# Side-chain swaps in a minibinder against an Asgard 4VR domain

The surface covered by the binder was mostly helical, with hydrophobic side chains bordered by polar and charged ones. It belonged to a 4-vinyl reductase (4VR) domain-containing protein from the Asgard group, and the binder was a three-helix miniprotein of 66 residues.

Target sequence: MGVKGKIAWNFMTDKVSEVLFQATYRELMNLLMSTSENVDEINRKMKDIGFRVGETLLMDYADRIRAHAGQFHEFANTLQLAYKVNSGQQFTDIQISEDRKTIKFTDADCPICAGVHITDMPGLQYCVIVSGVFDAVMKLRGFQAESFQESCRALGDENCTWTLALR

Starting binder: MSEEKRARIKALAEFAMSQGEEEGKDDGEVIEEYLSALRKFDEEEMIELAVQVMTLWARRQLRLMR

This is the structural model for those sequences.
Amino acid sequence: MGVKGKIAWNFMTDKVSEVLFQATYRELMNLLMSTSENVDEINRKMKDIGFRVGETLLMDYADRIRAHAGQFHEFANTLQLAYKVNSGQQFTDIQISEDRKTIKFTDADCPICAGVHITDMPGLQYCVIVSGVFDAVMKLRGFQAESFQESCRALGDENCTWTLALR
Amino acid sequence: MSEEKRARIKALAEFAMSQGEEEGKDDGEVIEEYLSALRKFDEEEMIELAVQVMTLWARRQLRLMR
Repeated sequence: MGVKGKIAWNFMTDKVSEVLFQATYRELMNLLMSTSENVDEINRKMKDIGFRVGETLLMDYADRIRAHAGQFHEFANTLQLAYKVNSGQQFTDIQISEDRKTIKFTDADCPICAGVHITDMPGLQYCVIVSGVFDAVMKLRGFQAESFQESCRALGDENCTWTLALR
Repeated sequence: MSEEKRARIKALAEFAMSQGEEEGKDDGEVIEEYLSALRKFDEEEMIELAVQVMTLWARRQLRLMR
């Protein structure tokens, strides 16, 4: 997309940057598949990368997040914002459990795994980097919570889903 | 990893996330140059690059939302 004149270049740069972001993710995953002993190790490494990204971003916004007065389940909107920042998209659905201790996030058009098809790797959490960012947000706010990826389109599921649950 | 190598990786990430400023290149040339550079990295280098790229991407998205 060469339409990157000075006025429009931020938008077109974002499209090229999205492709380079996806390329970085794919090459990282390919490398980790070749250097890791099992799927659990891949999942842990990817989630740690997401945690480190989240920590770095939160250094800039820590006071605003700490000052957020909401209970755990009310934090869903803050996490929607974090997702939009990291992926450029909004979740297509957010469900809060009846006991308000679990939040399920769904994206039907996740850009991280777009065009990726994975077989023979049961248990792989291809987009678990999102959960790493969520864990960093939760740690900063002081919630004892953990996130995992429950489904992924790259593995043949209908949607990408992540859960975040109080421990 | 040395601080010099970490600085070079950060510079590559900054280059990648600033793409679209150079005239005369199309998206294919930028993508292929980037992929060529990535394929030379070991695991530690690739992880560091990924953290830098994803952090810069997120910060750019924050600026664009305002």

The binder's third helix supplied most of the contacts, lying against target residues that included F21, T24, I49 and V85, while its first two helices reached V16, L20 and E27. Every structure and binding effect described here came from prediction, so each is a presumably reasonable estimate and none is a measurement. Each mutant was made from the best design so far and compared with it.

## Q19L/E21F

Both swaps lay in the binder's first helix, where Q19 rested against target V16 and L20 and E21 had no lasting partner. The mutant was inferior by the score and was discarded. L19 retained only L20, while F21 of the binder reached target V16. The added hydrophobic surface apparently brought no net benefit, although neither swap could be blamed individually.

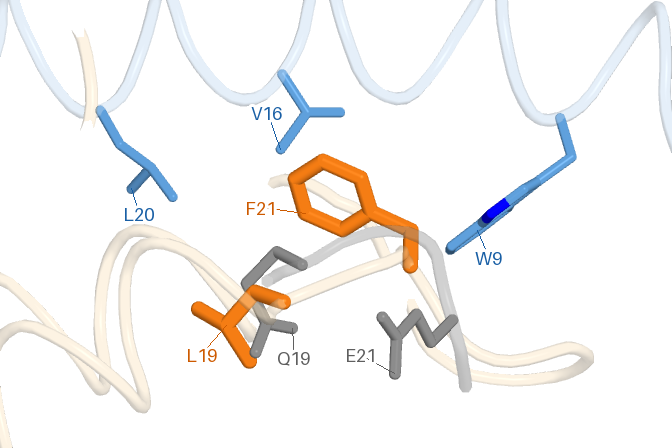
Q19L/E21F near target W9, V16 and L20, with old side chains in gray, new ones in orange and target residues in blue. Dashes in these pictures mark polar contacts in a single prediction; the text follows the consensus of the predictions, so the two can differ.

## E21A

Binder E21, which made no persistent contact with the target, was shortened to alanine. The predicted affinity was essentially unchanged, and the starting design was retained. Alanine found no partner either, suggesting that the glutamate contributed little in this background.

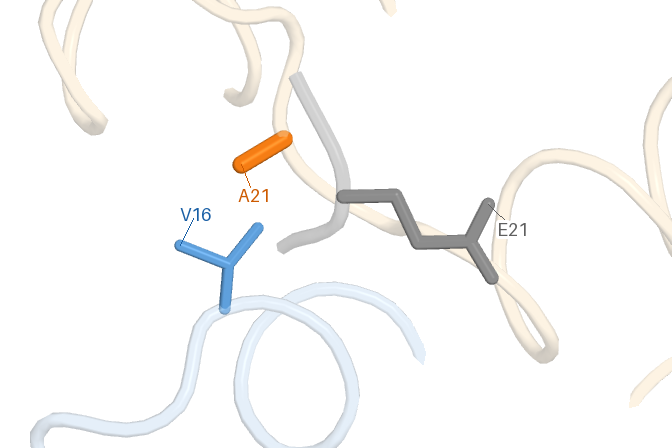
E21A near target V16, with the old binder superimposed on the new pose.

## L38I/W57F

In the binder's second helix, L38 touched target E27; in the third, W57 lay against target S17, E18, F21 and N86. The modelled interface improved, and this mutant became the best design so far.

I38 still met E27. F57 kept target F21 and N86 but exchanged S17 and E18 for S87, and binder L49 gained contact with target T24. The smaller ring may have seated the helix more comfortably, but the two swaps shared the credit.

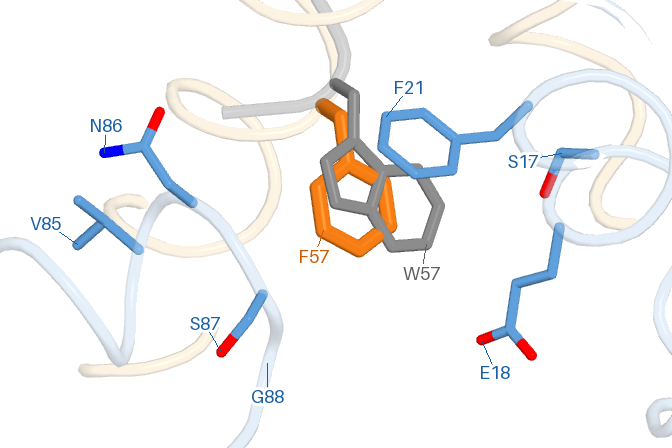
W57F among target S17, E18, F21 and V85 to G88.

## V53L

Binder V53, in the middle of the third helix, contacted target F21 and T24. Leucine there was expected to reduce affinity and was not adopted. It touched T24 alone, and binder M17 also lost contact with target F21. The longer side chain probably fitted poorly in a space suited to compact valine.

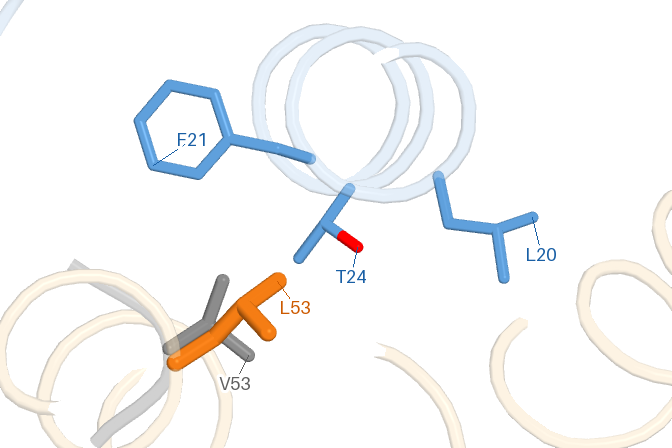
V53L beside target L20, F21 and T24.

## I31K/F57W

Binder I31, in the second helix, lay against target V19 and L20, while F57 met target F21, N86 and S87. Introducing lysine and restoring tryptophan gave a predicted loss, so L38I/W57F remained the best design so far.

K31 kept V19 but placed a positive charge near target R26. W57 again touched S17, E18 and F21, and formed a hydrogen bond to the target backbone at N86. Charge repulsion, the larger ring or both could have been responsible.

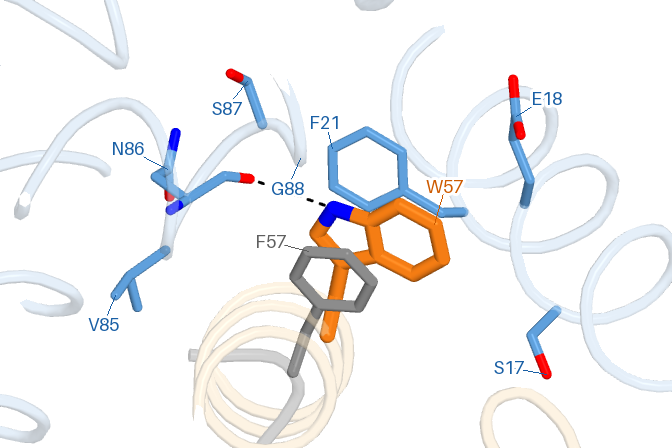
F57W among target S17, E18, F21 and V85 to G88.

## E21A

Alanine replaced binder E21 again, now in the L38I/W57F background, where the glutamate still lacked a stable partner. The score hardly moved, and the swap was left out. A21 likewise made no lasting contact, consistent with a position outside the interface.

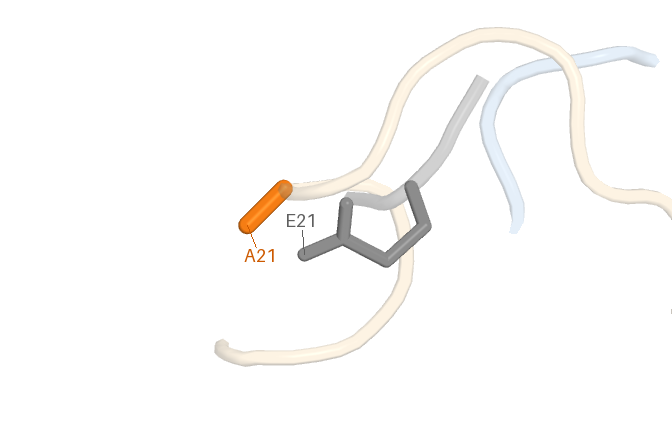
E21A with the old binder superimposed on the new pose, and no target residue near enough to be drawn.

## I38V/F57I

These swaps reduced the size of binder I38, which touched target E27, and F57, which touched target F21, N86 and S87. The mutant was comparable by the score and did not displace the best design so far.

V38 had no regular partner, while I57 contacted target S17 and F21. Elsewhere, binder M17 and V53 gained target L20, and I31 gained A23, although M17 and L49 gave up other contacts. Such repacking may have compensated for the smaller side chains.

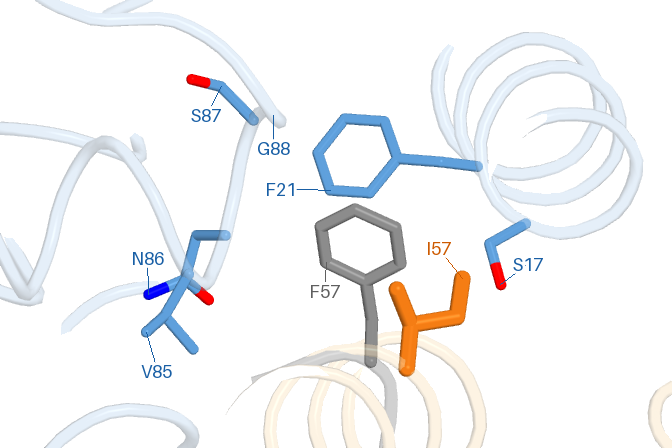
F57I among target S17, F21 and V85 to G88.

## M46L

Binder M46, early in the third helix, spanned target T24, E27, L28 and L31. With leucine, the modelled interface neither improved nor deteriorated, and methionine was kept. L46 lost T24 but held the other partners, and neighbouring binder I47 picked up L28. Either hydrophobic side chain seemed able to cover this patch.

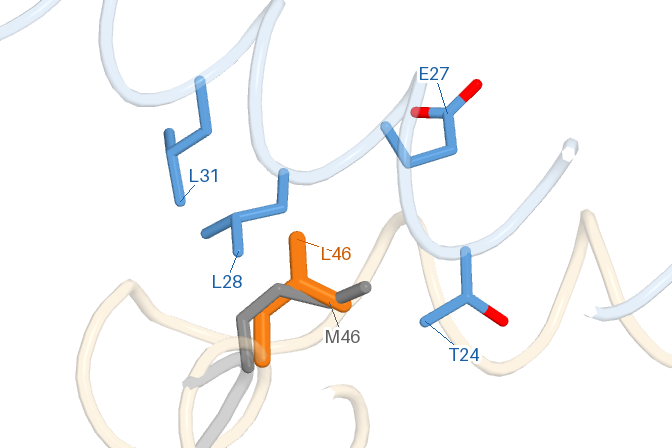
M46L against target T24, E27, L28 and L31.

## I31E

Binder I31, resting on target V19 and L20, was changed to glutamate. This swap was expected to enhance affinity and was carried forward with L38I/W57F.

E31 lay against target V19 and A23 and formed a salt bridge with R26. Nearby, binder D27 gained target K15 and V30 gained V16. Glutamate probably suited this edge because its methylene groups could still pack while its carboxylate paired with the arginine. The same reasoning fitted the earlier lysine mutant, although that one had carried a second swap.

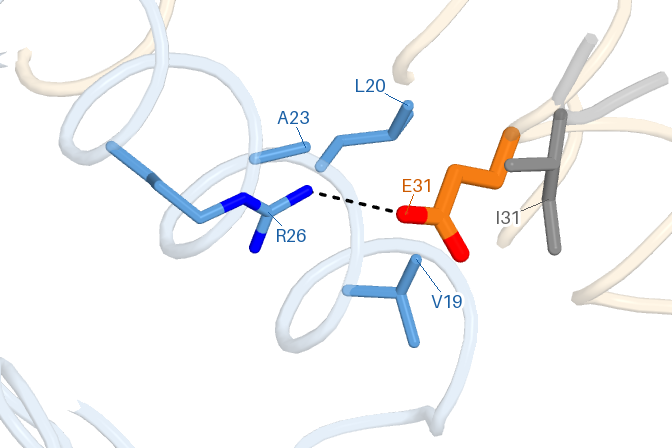
I31E beside target V19, L20, A23 and R26.

## Q19F

By this stage, Q19 in the binder's first helix only grazed target V16. Phenylalanine produced a large predicted loss and was rejected. The ring reached target L20, but binder D27 lost K15, V30 lost V16, and R60 lost its hydrogen bond to S17. Despite new contacts elsewhere, the bulky ring may have disturbed the fit along this stretch of the target.

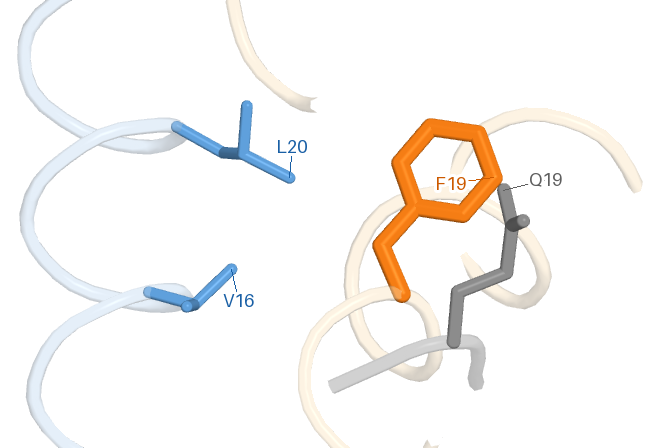
Q19F near target V16 and L20.

## L62M

Near the end of the third helix, binder L62 contacted target Y61 and V85. Methionine made no appreciable difference to predicted affinity, so leucine stayed. M62 had the same partners, suggesting that a flexible hydrophobic chain served as well as a branched one.

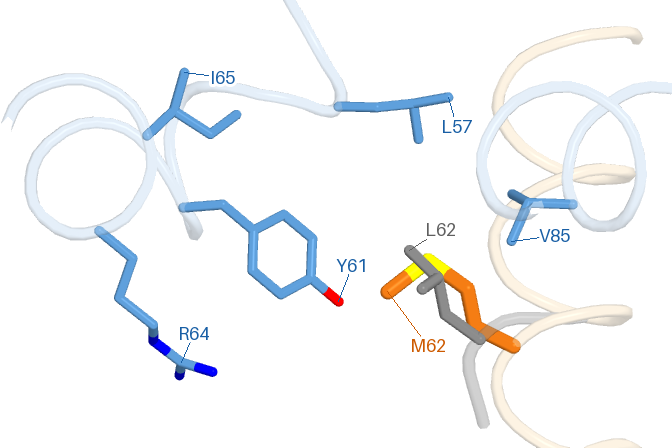
L62M near target L57, Y61, R64, I65 and V85.

## M54R

Binder M54 extended from the third helix into a hydrophobic cluster of target F21, Y25 and I129. The modelled interface deteriorated with arginine, which was not retained.

R54 kept F21 and I129, exchanged Y25 for target V53, and formed a hydrogen bond to the target backbone at N86. That bond probably could not repay the cost of removing a charged group from water and placing it among nonpolar residues.

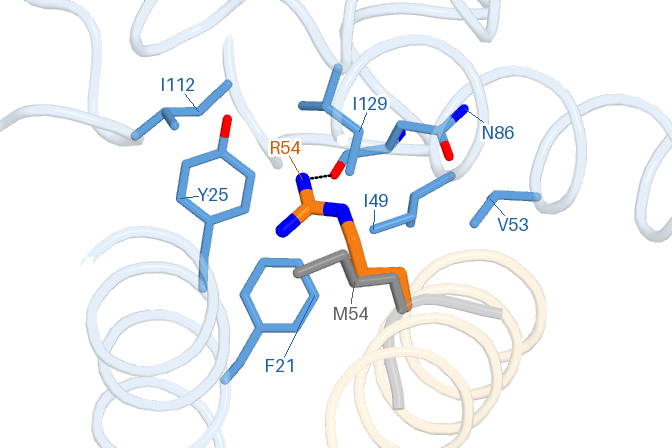
M54R among target F21, Y25, I49, V53, N86, I112 and I129.

## E21A

Binder E21, still without a consistent target contact, was replaced by alanine in the design carrying I31E. The mutant was far inferior by the score, and glutamate was kept.

A21 had no partner either. Contacts shifted elsewhere: binder D27 lost target V16, E43 lost its packing against K45, and R39 gained a salt bridge with E27. These changes did not clearly explain so large a loss from a swap that had been neutral in earlier backgrounds.

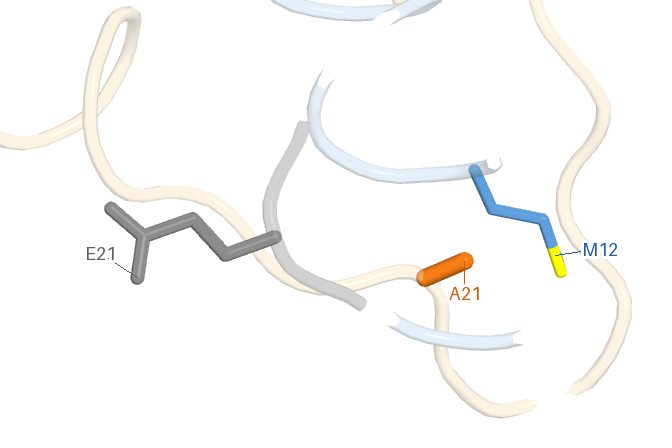
E21A near target M12, with the old binder superimposed on the new pose.

## E48Q

Binder E48, in the third helix, formed a salt bridge with target R52. Its neutral counterpart, glutamine, was expected to reduce affinity and was set aside. Q48 made only marginal contact with R52. Because the two side chains are similar in size, the missing charge was the likely cause, and a new salt bridge between binder R39 and target E27 did not make up for it.

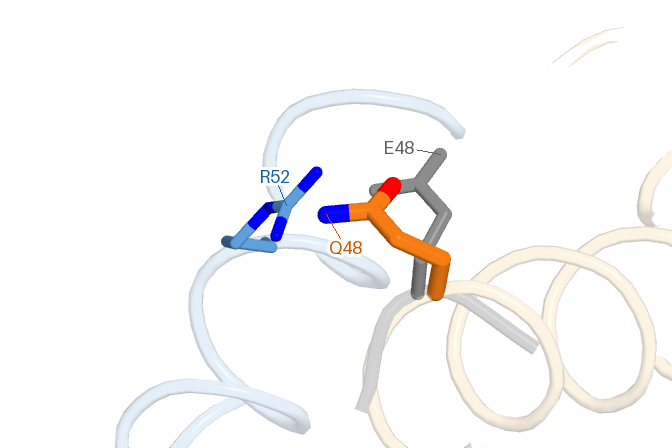
E48Q beside target R52.

## Q19L

Leucine was tested alone in place of binder Q19, which lightly brushed target V16. There was neither a predicted gain nor a loss, and glutamine remained. L19 was just as weakly engaged with V16, and binder V30 lost its contact with that residue. The position apparently tolerated leucine better than a phenylalanine ring, without rewarding hydrophobicity.

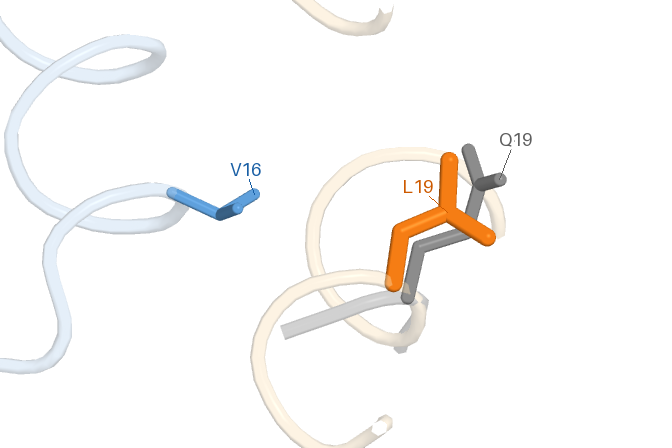
Q19L near target V16.

## A50L

Binder A50, in the third helix, touched only target I49. The leucine mutant was about level by the score and was not taken forward.

L50 reached much further, contacting target F21, T24, Y25, L28, I49 and I129. However, binder E43 lost its hydrogen bond to target T35, M46 lost L31, and V51 lost R52. Filling the pocket may have shifted the start of the helix enough to cancel the benefit.

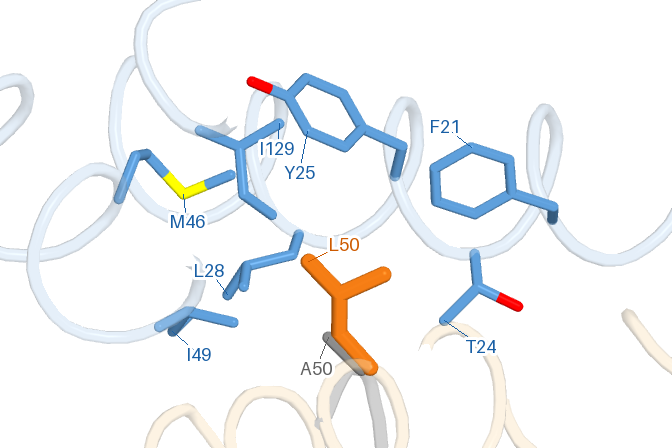
A50L among target F21, T24, Y25, L28, M46, I49 and I129.

## L62I

Binder L62, lying against target Y61 and V85, was changed to its isomer isoleucine. Predicted affinity stayed about the same, and leucine was retained. I62 preserved both contacts, so, as with methionine, the exact shape of the hydrophobic side chain seemed to matter little.

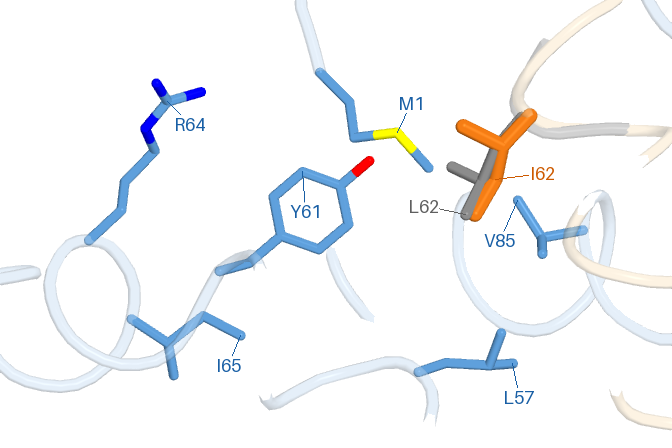
L62I near target M1, L57, Y61, R64, I65 and V85.

## What the predictions favored at this surface

The best design overall carried I31E/L38I/W57F. It was far superior to the starting binder by the score, and its interface was predicted with confidence.

Final binder: MSEEKRARIKALAEFAMSQGEEEGKDDGEVEEEYLSAIRKFDEEEMIELAVQVMTLFARRQLRLMR

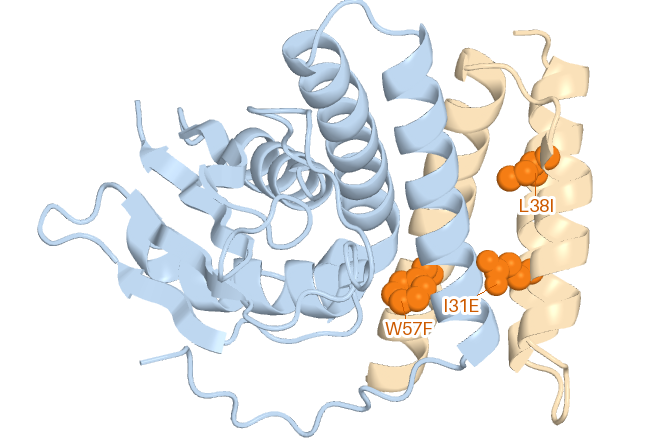
The final complex, with the target in pale blue, the binder in pale orange and side chains that differ from the start as orange spheres.

The predictions favored a hydrophobic face on the binder's third helix, with methionine at 54 against target F21, Y25 and I129, and compact valine at 53 against T24. Phenylalanine at 57 was favored together with isoleucine at 38, although neither was tested alone and a smaller pair performed similarly. Binder positions 46, 50 and 62 accepted the other aliphatic side chains tried, without a predicted gain.

Around this core, the predictions favored acids facing the target's arginines: binder E31 with R26, and E48 with R52. Binder Y34, hydrogen-bonded to target T24, and E43, paired with T35 and K45, also held the modelled interface, but were never varied.

The swaps to avoid, by these predictions, were arginine at binder position 54, leucine at 53, phenylalanine at 19, glutamine at 48 and probably lysine at 31. Binder E21 was best left in place once E31 was present, for reasons the contacts did not reveal. Overall, this target appeared to reward well-fitted hydrophobic side chains and complementary charge more than added bulk.